Side-chain preferences of an antibody Fv modelled against a DUF1652 domain-containing protein

The surface of the DUF1652 domain-containing protein covered by the antibody Fv ran from a pair of helices, across an adjoining loop, to a strand and a further loop. The heavy chain lay mainly over the helices and the light chain over the loops and strand. All structures were computed rather than measured, as was each edit's effect on binding.

Target sequence: MFPLLQLCQIVESGFYPLSCTCTVNPDGSLRVTIIDPESGRVKLLITGVSTATLTSVRETANFIGELRTELKAGRRAFAG

Starting Fv: VH: EVQLVQSGAEVKKPGSSVKVSCKASGGISLLLGISWVRQAPGQGLEWMGGIIPIIDETNYAQKFQGRVTITADESTSTAYMELSSLRSEDTAVYYCARPPVGKSDPEDAKPSWGQGTLVTVSS VL: NFMLTQPHSVSESPGKTVTISCTRSSGSIRSNYVYWYQQRPGSAPTTVIYRNSERPSGVPDRFSGSIDSSSNSASLTISGLKTEDEADYYCQSARSDEFYEVFGGGTKLTVL

In silico complex, binder last:
């Protein structure tokens, strides 16, 4: 079980070297933003991500993998 | 604060291998990743490769492809770099470092460096 | 694939300002963050600038970092130079499509 700040750092590291920012919303859900640093355009945005199932390394890796798949598929900004 | 503590100096013969360890402490897991950087005497910093365990990604600089293996053991919070077929020009200080990550908590997310491990290759 | 080019050495007097350049050979300097490291003789590098322009706790505010798209370069600026600033300085960036870090060749700063 990760503290929420550490969970955000782990999620951000899963997209290195891309510009990824993960923050905690007031309700405890996550907001994940991936930006093309050259253009400043959003490549992926998802918010309202529940952390209820992000309690282990495997679950967190699965979540990151899902986002990486969406990124490779060329999907643009989302709402969670 | 994250600390990266490396194994001690080694003296090796040409043709042998060396395995340097890098233990992460201070409450941060290896899941954030580790880079390996070396510095020959009087020379600059040279990236060798790195690992990001959370996404099972490992990559190596072209110069070291085929001679370097980088691994991580999450249960001991320790990363390893093994360099084989050593030559005298492999004499260097080998550093582990946390690769740059996204912005969240600036003090916990900033890159940090291990103390370095001197590997001397001589007959 | 790209290189980061730094001047081999720079020098300036105490109290003055020096700027160390880091020029990217291909692709945009803005494609990834630039980091700056200070290395004193016999010591491991320490971070003085992260993410282009941010300063870690404990680094004096006379250290600053910037990006210039027109010259395709990053710069480390040190104002109010002190003799303790004598060190080697390295810039570092990464490729945008893979985990692959690139270091500049390093710059020796002498404070006369």

Residues were numbered sequentially along each chain, without an antibody numbering scheme. A script chose the edits and applied them to the template, the best design up to that point.

The first design changed heavy Ile52, a CDR-H2 residue that lay against target Tyr16, to Lys. It scored above the starting Fv and became the template. The lysine donated a hydrogen bond to the backbone of target Tyr16, although its positive charge sat near target Arg68. Reaching a backbone oxygen, which isoleucine could not bond to, probably outweighed that repulsion.

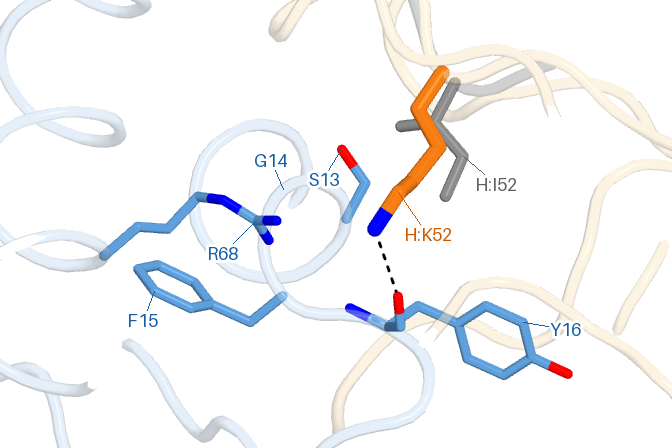
Heavy Ile52 to Lys near target Tyr16 and Arg68, with the old side chain in gray, the new one in orange and target residues in blue. Throughout, dashed lines are the polar contacts of just the one model drawn; the description keeps to bonds found in a majority of the models.

The next design combined heavy Ile28 to Tyr, heavy Asp108 to Ser and light Ser96 to Gly. Ile28 in CDR-H1 had contacted target Phe2, Gln6 and Ile10, Asp108 in CDR-H3 had hydrogen-bonded to target Gln9, and Ser96 in CDR-L3 had grazed target Pro17 and Leu18. The modelled interface improved, and all three edits were carried forward. Tyr28 lay against target Phe2, Gln6 and Val57, Ser108 stayed beside target Gln9, and Gly96 brushed target Pro17. Heavy Asp105 gained a hydrogen bond to target Gln9, and light Asp97 met target Leu18. An aromatic ring may have suited the partly hydrophobic patch, but no edit could be credited alone.

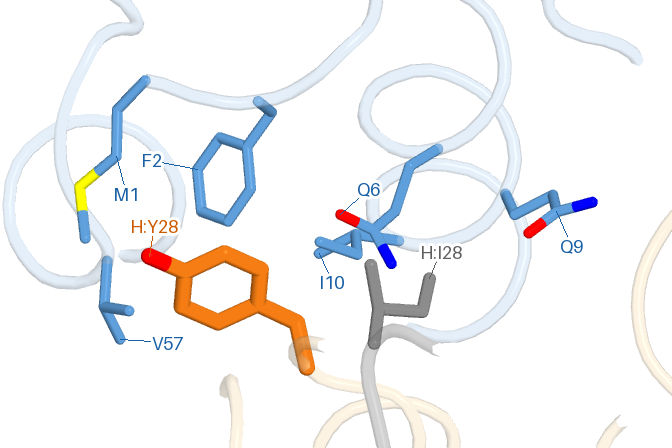
Heavy Ile28 to Tyr among target Phe2, Gln6, Ile10 and Val57.

Heavy Lys110 to Phe altered a CDR-H3 residue with no lasting hold on the target. This design scored above the template and replaced it. The phenylalanine made no consistent contact either. Elsewhere, heavy Lys52 gained a hydrogen bond to the backbone of target Ser13, while heavy Asp105 exchanged its bond to target Gln9 for simple contact. The contacts did not clearly explain the gain, which may have reflected the conformation of the loop.

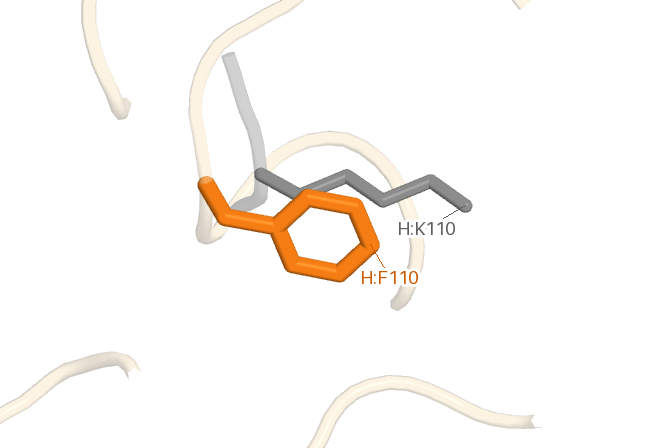
Heavy Lys110 to Phe, with no target residue near enough to be drawn.

In CDR-L1, light Ser31 to Asn replaced a side chain that, in this template, hydrogen-bonded to target Glu38. The design scored about level with the template and was not kept. Asparagine only skimmed target Pro37 and Glu38, while light Arg51 gained a hydrogen bond to target Ser19. The serine's bond was apparently either dispensable or compensated.

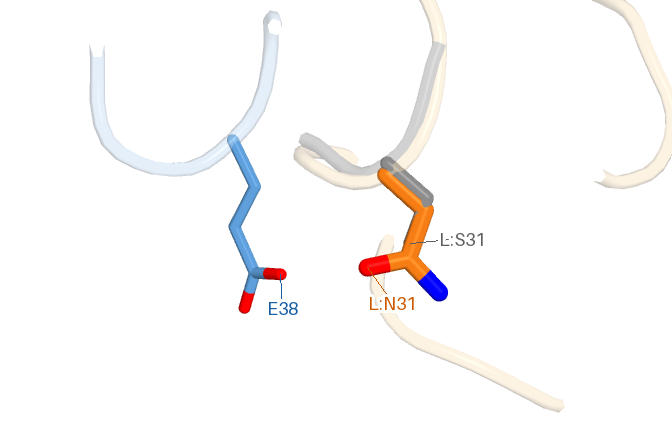
Light Ser31 to Asn beside target Glu38.

Heavy Leu32 of CDR-H1, which rested on target Gln9, Ile10 and Ser13, was changed to Gln. The modelled interface deteriorated, and leucine stayed. Glutamine reached the same residues, but heavy Tyr28 lost target Phe2 and Gln6, and new contacts nearby did not make up the difference. A polar amide was probably a poorer partner for target Ile10 than a hydrocarbon side chain.

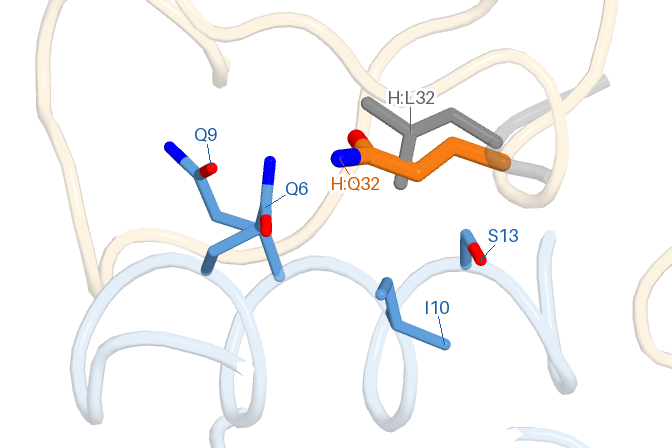
Heavy Leu32 to Gln with target Gln6, Gln9, Ile10 and Ser13.

Heavy Asp105 to Asn neutralised a CDR-H3 residue lying against target Leu5 and Gln9. The modelled interface was essentially unchanged in quality, and the template stood. Asparagine touched the same residues more lightly, suggesting that neither the charge nor close contact mattered much here.

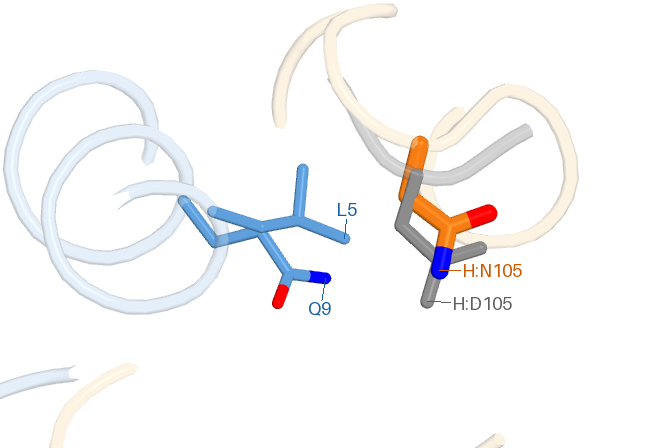
Heavy Asp105 to Asn beside target Leu5 and Gln9.

Three CDR-H3 edits came together: heavy Val101 to Lys, Ser104 to Asn and Asp105 to Tyr. Val101 had contacted target Ser13, Ser104 had formed backbone and side-chain hydrogen bonds with target Glu12, and Asp105 had met target Leu5 and Gln9. The design scored far below the template and was discarded. Asn104 kept the backbone bond and added one to the backbone of target Cys22, but Lys101 and Tyr105 found no regular partner. Hydrogen bonds from heavy Gly102 to target Glu12 and from heavy Ser108 to target Gln9 also disappeared. The larger side chains may have unseated the loop, though their separate effects were unresolved.

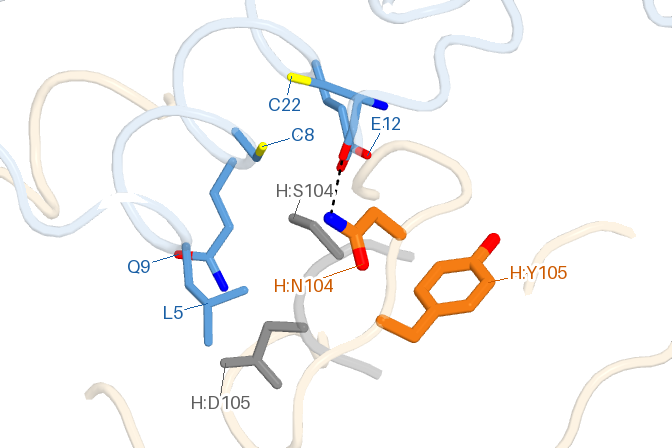
Heavy Ser104 to Asn and Asp105 to Tyr near target Leu5, Gln9, Glu12 and Cys22.

Heavy Val101, the neighbour of target Ser13, was then changed on its own to Phe. The design scored below the template and was dropped. The ring spread over target Gln9, Glu12 and Ser13, while heavy Gly102 lost its backbone bond to target Glu12. Broader contact thus brought no predicted benefit, perhaps because a compact residue let the loop sit better on the helix.

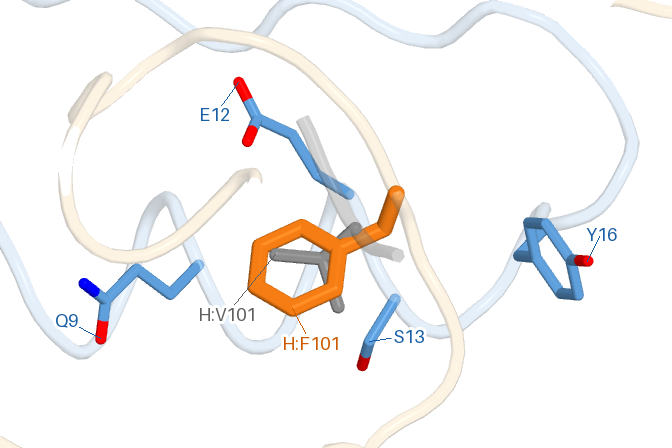
Heavy Val101 to Phe with target Gln9, Glu12, Ser13 and Tyr16.

Light Asp97 to Leu altered a CDR-L3 residue in contact with target Leu18. The result was on a par with the template, which was retained. Leucine kept that contact, and light Arg51 gained a hydrogen bond to target Ser19. Pairing two leucines may have buried too little surface here to matter.

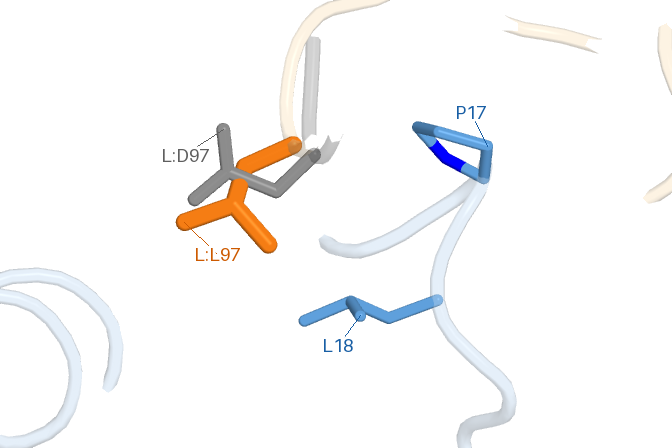
Light Asp97 to Leu beside target Pro17 and Leu18.

In the same loop, light Ala94 to Gly removed a methyl group that sat against target Pro17. The modelled interface neither improved nor deteriorated appreciably, and alanine stayed. Glycine made only glancing contact with target Tyr16 and Pro17, so the methyl group seemed to contribute little.

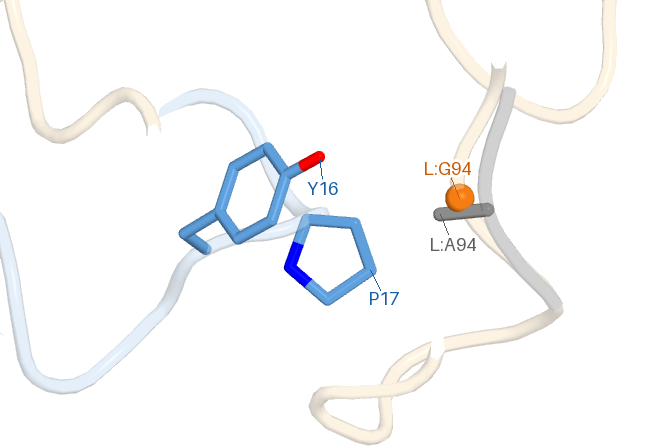
Light Ala94 to Gly beside target Tyr16 and Pro17.

Heavy Asp105 to Trp revisited the position next to target Leu5 and Gln9. This design scored below the template and was set aside. Tryptophan contacted the same residues, while light Glu101 no longer lay against target Tyr16. Since asparagine had been tolerated and tyrosine had appeared in a much poorer design, bulk was a likelier cause than loss of charge.

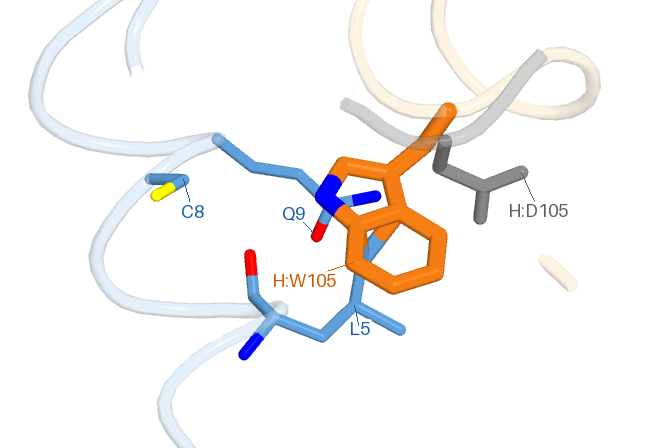
Heavy Asp105 to Trp near target Leu5, Cys8 and Gln9.

Another design joined heavy Ile54 to Asn, heavy Ser104 to Tyr and light Tyr33 to Val. Ile54 in CDR-H2 had nestled among target Ile10, Ala61 and Ile64, and Ser104 had bonded to target Glu12. Tyr33 in CDR-L1 had hydrogen-bonded to target Ser19 and touched target Pro37. The design scored far below the template and was rejected. The Fv could not be placed reliably on the target, so no new contacts could be described. Disturbing a hydrophobic patch and polar anchors at once plausibly caused the decline, but no single edit could be blamed.

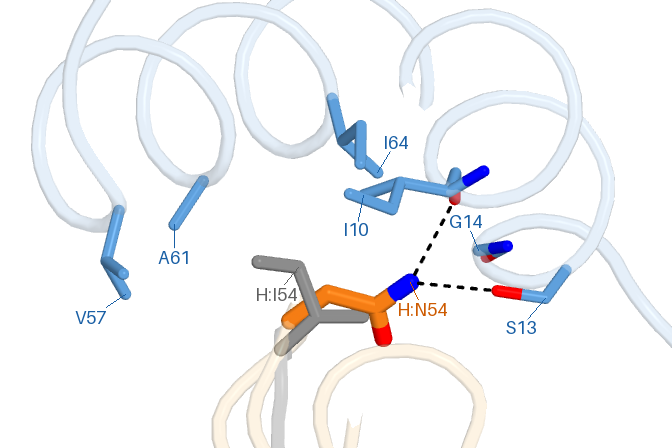
Heavy Ile54 to Asn with target Ile10, Ala61 and Ile64.

Heavy Lys103 to Asp reversed the charge of a CDR-H3 residue in marginal contact with target Glu12. It scored much like the template and was not adopted. Aspartate hydrogen-bonded to target Thr21 and heavy Val101 reached target Gln9, while heavy Gly102 lost its bond to target Glu12. These changes may have cancelled, which also cautioned against attributing earlier declines to the Gly102 bond alone.

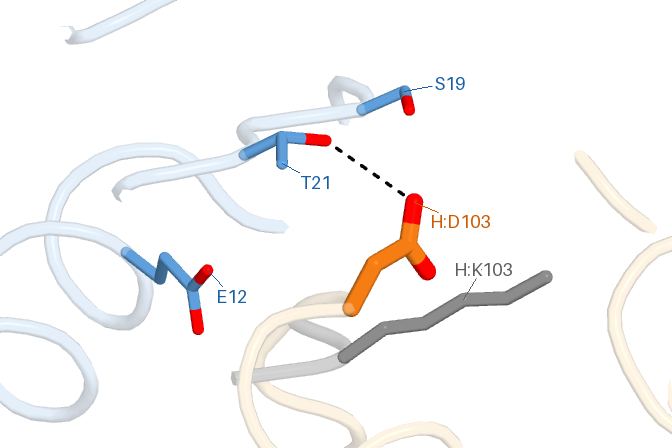
Heavy Lys103 to Asp near target Glu12, Ser19 and Thr21.

Light Tyr35 of CDR-L1, which only brushed target Tyr16, was changed to Pro. The modelled interface deteriorated sharply, and the edit was discarded. Proline had no persistent target contact, light Arg30 lost its backbone pairing with target Glu38, light Tyr33 left target Pro37, and heavy Gly102 lost its bond to target Glu12. Proline's restricted backbone and missing amide hydrogen, or removal of the aromatic ring, probably disturbed the support for neighbouring loops.

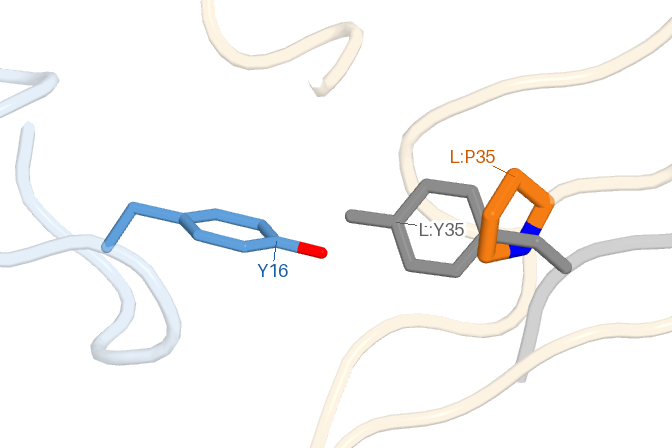
Light Tyr35 to Pro near target Tyr16.

Heavy Ile55 to Asp replaced a CDR-H2 residue that leaned on target Ile64 and Arg68. The design scored far below the template, which remained in place. Aspartate made only faint contact with target Gly14 and Arg68 and formed no salt bridge. The site apparently favoured a nonpolar partner for Ile64 and the hydrocarbon stem of Arg68 over an opposite charge.

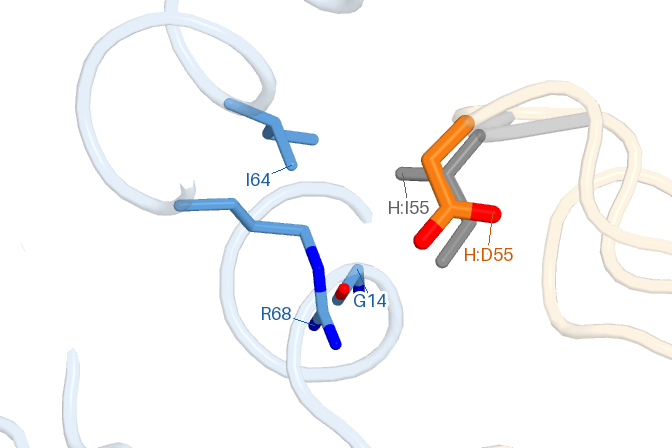
Heavy Ile55 to Asp with target Gly14, Ile64 and Arg68.

The best design overall carried heavy Ile28 to Tyr, Ile52 to Lys, Asp108 to Ser and Lys110 to Phe, together with light Ser96 to Gly. It scored far above the starting Fv, and its interface was predicted with confidence.

Final Fv: VH: EVQLVQSGAEVKKPGSSVKVSCKASGGYSLLLGISWVRQAPGQGLEWMGGIKPIIDETNYAQKFQGRVTITADESTSTAYMELSSLRSEDTAVYYCARPPVGKSDPESAFPSWGQGTLVTVSS VL: NFMLTQPHSVSESPGKTVTISCTRSSGSIRSNYVYWYQQRPGSAPTTVIYRNSERPSGVPDRFSGSIDSSSNSASLTISGLKTEDEADYYCQSARGDEFYEVFGGGTKLTVL

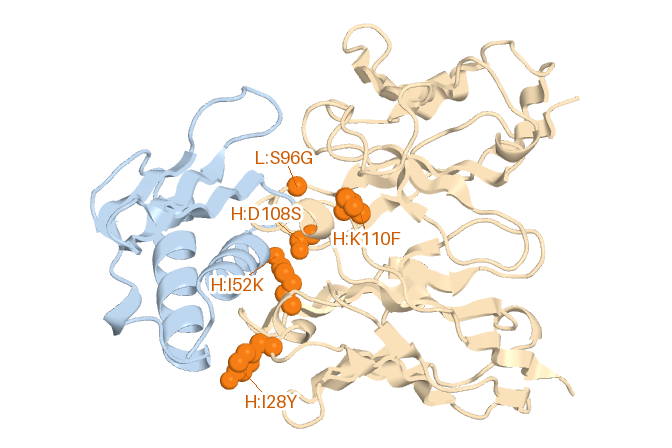
The whole final complex, with the target in pale blue, the binder in pale orange and side chains that differ from the start as orange spheres.

Taken together, the predictions favoured nonpolar cover for the target's helices, most clearly from heavy Leu32 and Ile55, with heavy Tyr28 and Ile54 tested only in combinations. They preferred lysine at heavy 52, where it could bond to the target backbone, and phenylalanine over lysine at heavy 110. Heavy Gly102 and Ser104 held target Glu12, and light Arg30 and Tyr33 bonded to target Glu38 and Ser19 respectively. Target Tyr16 was surrounded by heavy Pro99 and Pro100 and light Gln92, Phe99 and Glu101, none of which was varied. Light 31, 94 and 97 and heavy 103 tolerated the substitutions tried. The predictions favoured keeping heavy 101 and 105 compact, and avoiding polar replacements at heavy 32 and 55 and proline at light 35.